Designing a minibinder for an LRRNT domain-containing protein

The target is an LRRNT domain-containing protein from Euteleostomi, and the sequence used here may be just one domain of it.

Target sequence: MSVTVSQCCRCEANVVDCSNLRLTKFPQHLPASTTELRLNNNDISVLEATGVFKTLSQLKKINLSNNKISEIEDGVFEGAGSVMELHLTANHLDSVRGTMFRGMGGVRMLMLRNNRISCIHNGSFTGLTNVRLLSLYDNQLHTIMPGAFDTLPHLSTL

The site lies toward the C-terminal end of this chain, where strands and loops present a mix of hydrophobic and charged side chains. The binder has 64 residues.

Starting design: MKKTIIINGKEFEIEKVSDLEDAIKKSSDDPFIIIFSTKKGVFILIKYRSPDGKKEKKTYRLKR

Backbone model:
Amino acid sequence: MSVTVSQCCRCEANVVDCSNLRLTKFPQHLPASTTELRLNNNDISVLEATGVFKTLSQLKKINLSNNKISEIEDGVFEGAGSVMELHLTANHLDSVRGTMFRGMGGVRMLMLRNNRISCIHNGSFTGLTNVRLLSLYDNQLHTIMPGAFDTLPHLSTL
Amino acid sequence: MKKTIIINGKEFEIEKVSDLEDAIKKSSDDPFIIIFSTKKGVFILIKYRSPDGKKEKKTYRLKR
């Protein structure tokens, strides 16, 4: 447990604001009542699969914009089914794997603006059945497989 | 770059990507919107279900 990291974040009205703290790691011991997690403008480079979201059943919004994220481990988002908005704008992602967002079946807004993504393949967004807005603006896209977006969202469930 | 787009029959004026995000929040329906950019421009793909239940798809191109 890093008591120092948890004591540096400002907590108000179920918003945990850890922005602009030069964090290199995802914080530990987040309150279970957290509805919004602000981690924008830090130095996180890898999202590690630690199971942190399994206790955060009220979490609706995650802001990871303006970090240095180049890798998201499979399973990072297990337990994050309540999350509706994931902001990954201005990071260093170069691809979208179909397993990358596993656990986020409830997400409605996925912001991948200003990354380095060059290709979108069939299956890249598998399981994201509630996405309403997907932004890949300001990436390096040169290949989008035919049908790559047809799984977003799954229309037969309306 | 300034473009008028149609979301579920309503017109929205889009000057930048944040304008589109605001337009989505004002929509009474829940459409499927994808925004992406290539060297040839900014593209907006809208997928939605019409009132008669049919799946519909519209693509808009904004010049860079």

All structures and outcomes here come from a prediction model, so real binding may differ. Every swap is in the binder, and each mutant is built on and compared with the running best.

At the outset, the binder's third strand pairs with the backbone of target R132, L134 and L136, while its helix rests on target L133 and Y137.

Q: What do P31A and R49Q do?

A: The pair is predicted to be neutral and is not kept. Binder position 31 only grazes target R132, whether as proline or alanine. Binder R49 brushes target L158, and glutamine has no lasting contact, so there seems to be little to lose.

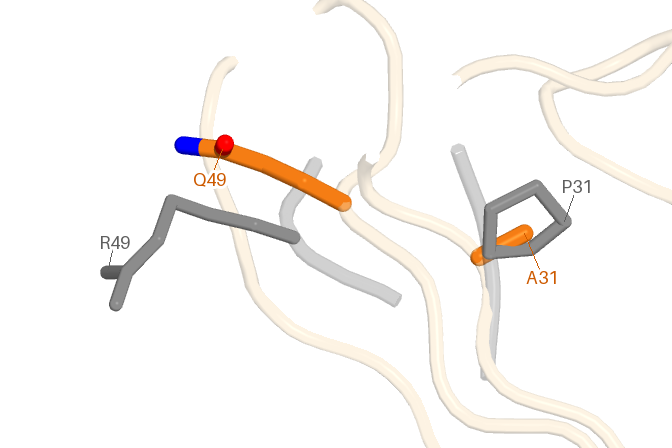
P31A and R49Q, with old side chains in gray and new ones in orange; target residues would be blue, but none is near enough to draw. Dashes in these pictures mark polar contacts in a single prediction; the text counts only contacts that most of the models share.

Q: How about S37R with L45F?

A: This mutant is less likely to bind, by the model, and is dropped. Binder S37 lies against target Y137 and hydrogen bonds to the backbone of target D138, while binder L45 has no regular partner. The mutant cannot be placed reliably. Arginine may be too large for the serine's spot, or phenylalanine may disturb the binder's own packing.

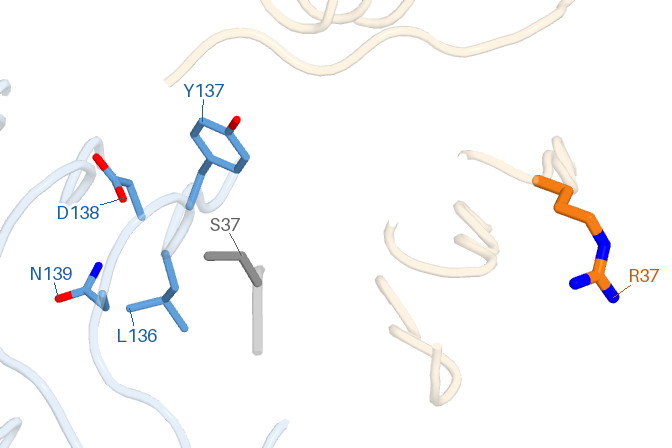
S37R laid onto the earlier pose, beside target L136, Y137, D138 and N139.

Q: What happens with I24R and T38I?

A: Predicted binding is reduced, and the starting design stays. Binder I24 packs from the helix onto target L133, whereas binder T38 only skims target L141. No dependable pose emerges. A long, charged arginine plausibly suits the leucine poorly, though T38I may contribute.

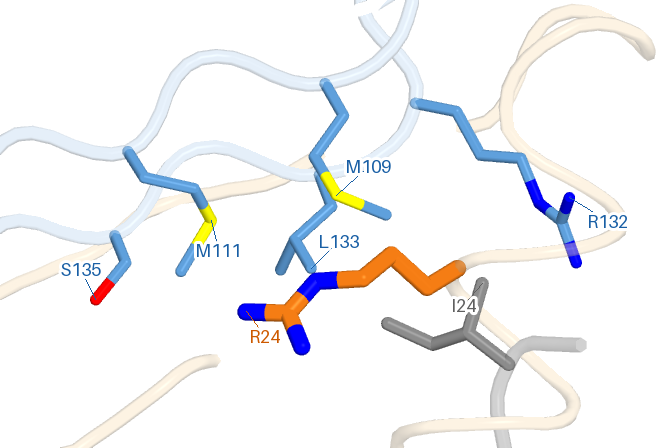
I24R laid onto the earlier pose, near target M109, M111, R132 and L133.

Q: What comes of I35V with T38K?

A: These swaps are expected to hurt, and neither is kept. Binder I35 sits in the paired strand, bonding to the backbone of target L134 and L136 and leaning on target L133. Valine could trim that packing, and lysine brings a charge near target L141, but the mutant's placement is too uncertain to tell.

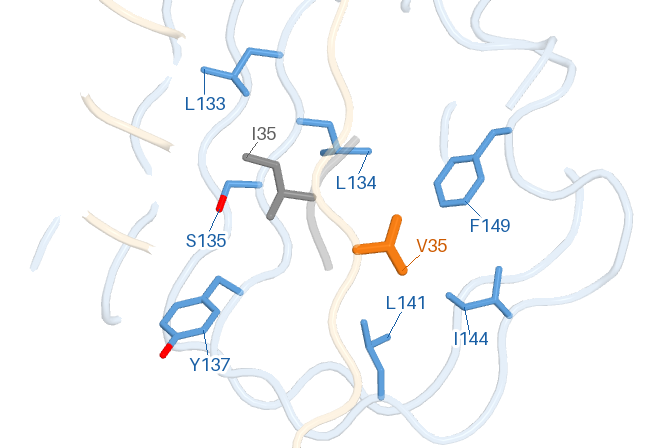
I35V with target L133, L134, S135 and Y137 among its surroundings.

Q: What is the effect of I24E and R64L?

A: The modelled interaction gets weaker, so the pair is discarded. Glutamate puts a charge where binder I24 meets target L133, and leucine cannot make the salt bridge from binder R64 to target D138. Either could matter, and no trustworthy pose is available to separate them.

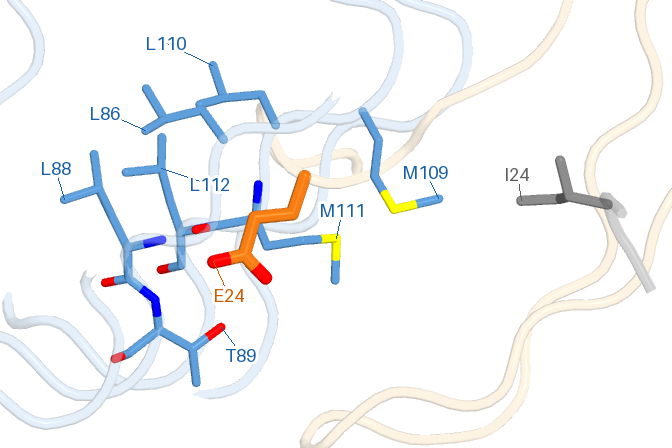
I24E laid onto the earlier pose, with target L86, M109, L110 and M111 among the residues drawn.

Q: What about I24V with I33V?

A: Predicted binding is greatly improved, and this becomes the running best. Both valines still pack on target L133, and binder V33 keeps the backbone bonds to target R132 and L134. Elsewhere, binder K25 gains a salt bridge with target E85. Slightly smaller hydrophobic side chains may let the helix settle better, but the credit belongs to the pair.

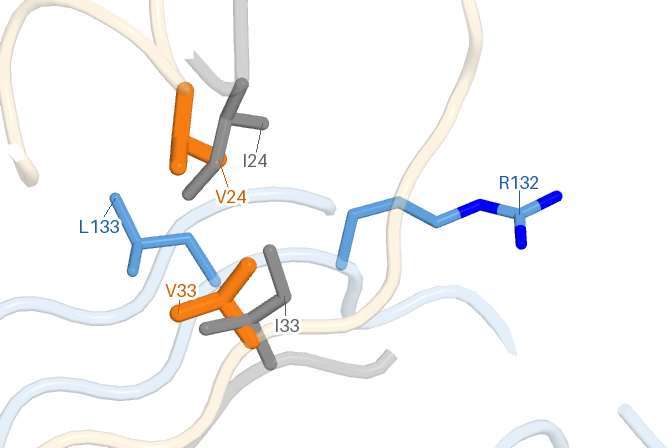
I24V and I33V beside target R132 and L133.

Q: How do E21D and V24N fare?

A: They are predicted to be strongly deleterious and are set aside. Binder E21 packs on target M111, forms a salt bridge with target R113 and hydrogen bonds to target S135. Aspartate keeps the charge but may fall short of these partners, while asparagine makes the contact with target L133 polar. The model finds no convincing pose, so both explanations are tentative.

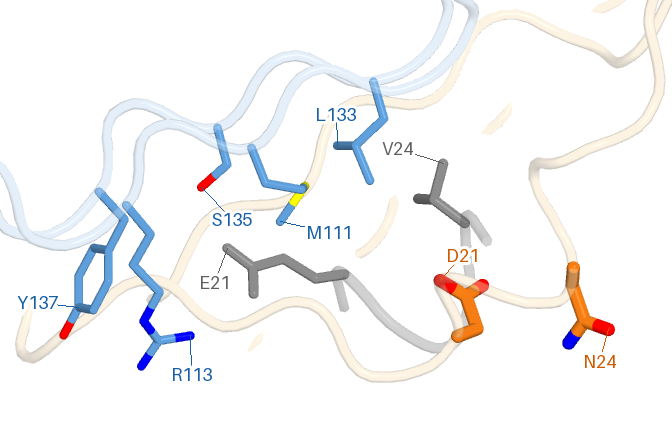
E21D and V24N laid onto the earlier pose, near target M111, R113, L133 and S135.

Q: What follows from P31N and Y48V?

A: The mutant is much less likely to bind, by the model, and is not kept. Binder N31 makes new hydrogen bonds to target R132, but neighbouring binder D30 loses its salt bridges to target R108 and R132. Binder V48 gives up the tyrosine's faint touch on target L158. The lost bridges may count, or removing a large ring may unsettle the binder's fold.

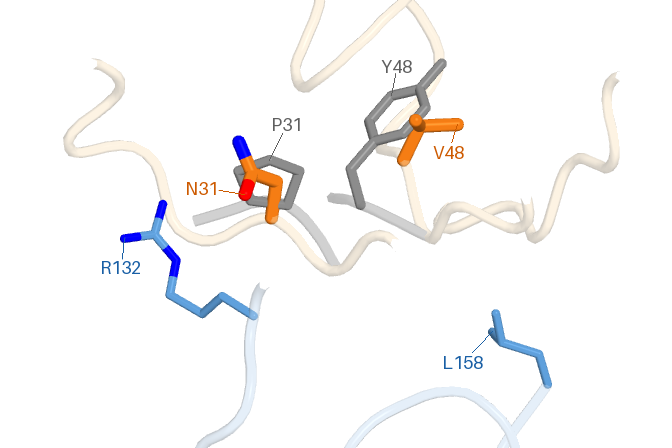
P31N and Y48V with target R132 and L158.

Q: What do V17I and K63P change?

A: The pair is expected to help and joins the running best. Binder position 17 packs on target Y137 before and after, and isoleucine's extra carbon may cover the ring better. Binder position 63 has no lasting target contact in either form, so any effect of the proline is probably indirect.

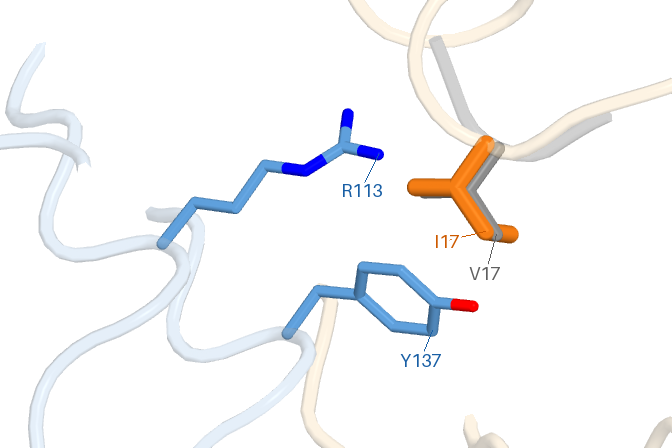
V17I near target R113 and Y137.

Q: How does P31L with F32L turn out?

A: The modelled interaction gets stronger, and both swaps are carried forward. Binder position 31 still just grazes target R132. Binder F32 spreads over target V131, R132, L152, P153 and L158, while leucine keeps to V131 and R132.

Binder S27 gains a backbone hydrogen bond to target R132, and binder E21 now packs on target L133. However, binder K25 nears the like-charged target K61, and binder D30 loses its salt bridges, which are evidently dispensable here. A better-seated helix and loop may outweigh those costs.

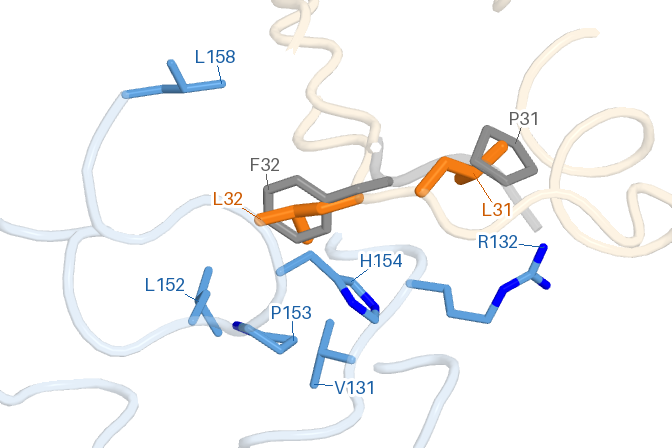
P31L and F32L with target V131, R132, L152 and P153 nearby.

Q: What happens with L32D and K55T?

A: Predicted binding is reduced, so the running best stands. Binder D32 trades packing on target V131 and R132 for a salt bridge with R132 and contact with target H154 and L155. Threonine loses the hydrogen bond from binder K55 to target T157. The pose shifts, breaking the bonds from binder E21 to target S135 and from binder V24 and S27 to target R132. The new bridge apparently cannot make up for this.

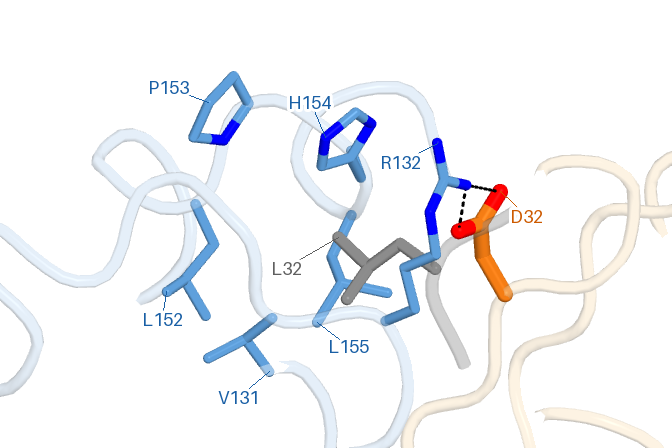
L32D among target V131, R132, H154 and L155.

Q: What do V24N and K47E do together?

A: They are expected to hurt badly and are dropped. Binder N24 still touches target L133 but lacks the valine's backbone bond to target R132. Binder S27 also loses its bond to R132, and binder K25 its bridge to target E85. Binder E47 keeps the lysine's contact with target L155 and adds H154. Every charged or polar replacement at binder position 24 so far has lost ground, suggesting a hydrophobic preference, although each comes with a second swap.

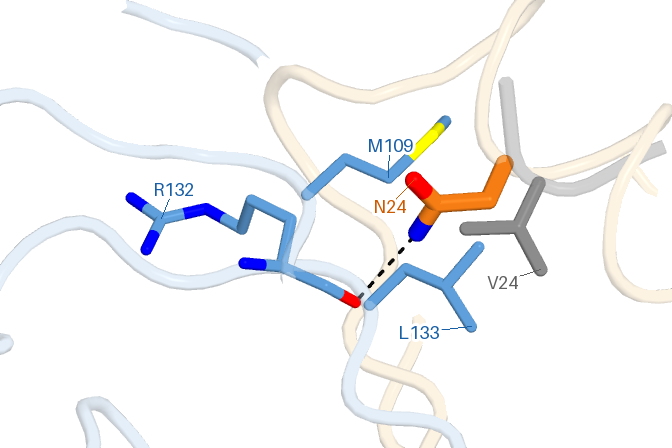
V24N beside target M109, R132 and L133.

Q: What about F12Y and R49V?

A: This mutant is more likely to bind, by the model, and takes over as the running best. Binder position 12 has no regular target contact either way, and binder V49 loses the arginine's light touch on target L155. The contacts do not explain the gain, though valine's preference for strands might steady the binder.

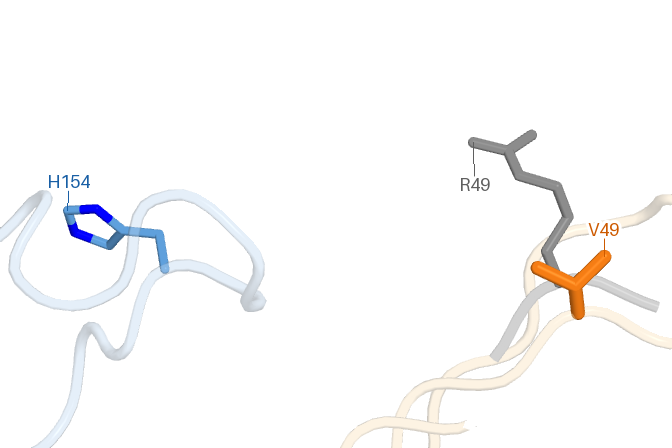
R49V near target H154.

Q: What is the result of S18E with K47A?

A: Predicted binding is essentially unchanged, and the swaps are not adopted. Binder S18 hardly reaches target R113, whereas glutamate packs against it and forms a salt bridge. Binder A47 touches target H154 and L155, where the lysine in this design has no steady partner. Meanwhile binder S37 and T38 lose their packing on target Y137 and L141, respectively, perhaps cancelling the gains.

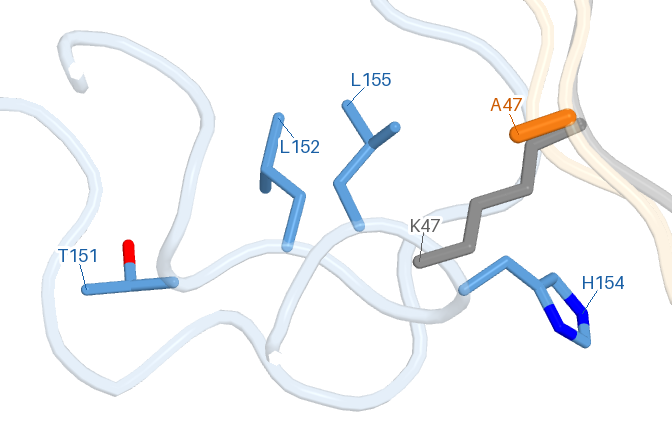
K47A near target T151, L152, H154 and L155.

Q: How do L32Q and V42Y fare?

A: The modelled interaction gets much weaker, and both are discarded. Binder Q32 hydrogen bonds to the backbone of target V131 and P153, but gives up the leucine's packing on target V131 and L152. Binder Y42 stays on target Y137, as the valine does, and adds a hydrogen bond to target D138. Binder E21 loses its bridge to target R113, and binder V24 and S27 their bonds to target R132. Together with L32D, this suggests that position 32 prefers a hydrophobic side chain, though the bulkier tyrosine may share the blame.

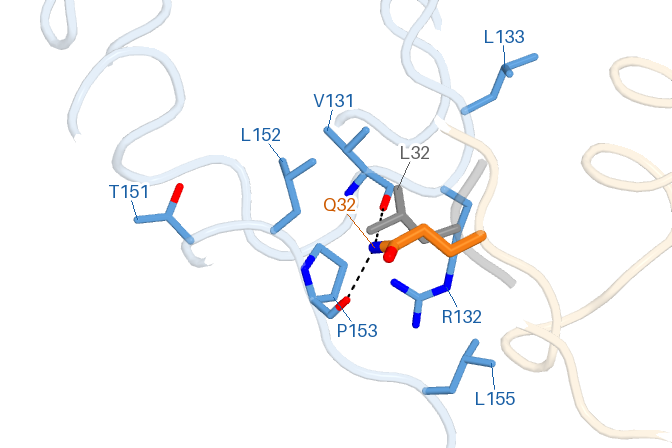
L32Q with target V131, R132, L152 and P153 around it.

Q: What comes of S18E with K55I?

A: The pair is predicted to be strongly deleterious and is not kept. Binder E18 again bridges to target R113. Binder I55 skims target L155 and T157, where the lysine here has no lasting contact, and binder V24 loses its backbone bond to target R132. Since S18E with K47A is neutral, suspicion falls on K55I, but its faint contacts hardly explain so large a drop.

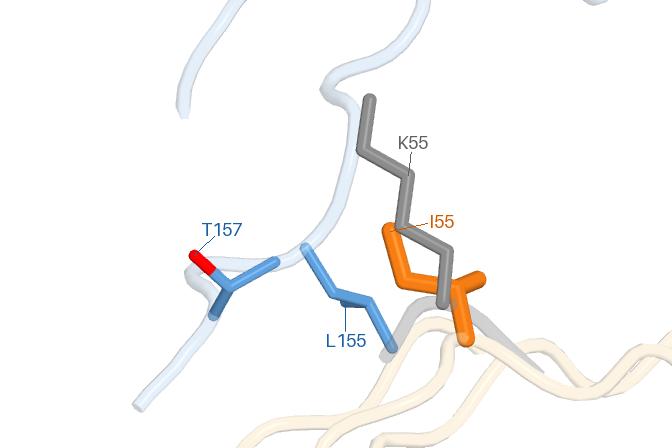
K55I beside target L155 and T157.

The best design overall carries F12Y, V17I, I24V, P31L, F32L, I33V, R49V and K63P. It is far more likely to bind than the starting design, by the model, and its interface is predicted with confidence.

Final design: MKKTIIINGKEYEIEKISDLEDAVKKSSDDLLVIIFSTKKGVFILIKYVSPDGKKEKKTYRLPR

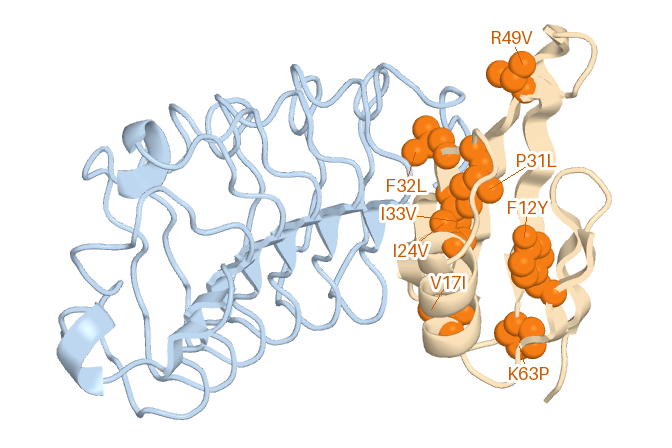
The whole final complex, with the target pale blue, the binder pale orange and the side chains that differ from the start as orange spheres.

The predictions favor a binder strand that pairs, through positions 33 and 35, with the target backbone from R132 to Y137, backed by hydrophobic side chains. Binder L32 covers target V131 and L152, I34 covers target L134 and F149, and F36 covers target L136, L141 and I144. The valines at binder positions 24 and 33 meet target L133, while binder I17, I35, V42 and the small S37 gather on target Y137.

Around this core, the favored designs keep a glutamate at binder position 21 for target R113 and S135, a lysine at 25 for target E85, and backbone bonds from binder V24 and S27 to target R132.

With the caution that every swap comes in a pair, the predictions argue against charged or polar side chains at binder positions 24 and 32, and for care in replacing binder E21, S37, T38 or K55. They also discourage gaining a new salt bridge or hydrogen bond at the cost of the contacts that seat the helix and strand.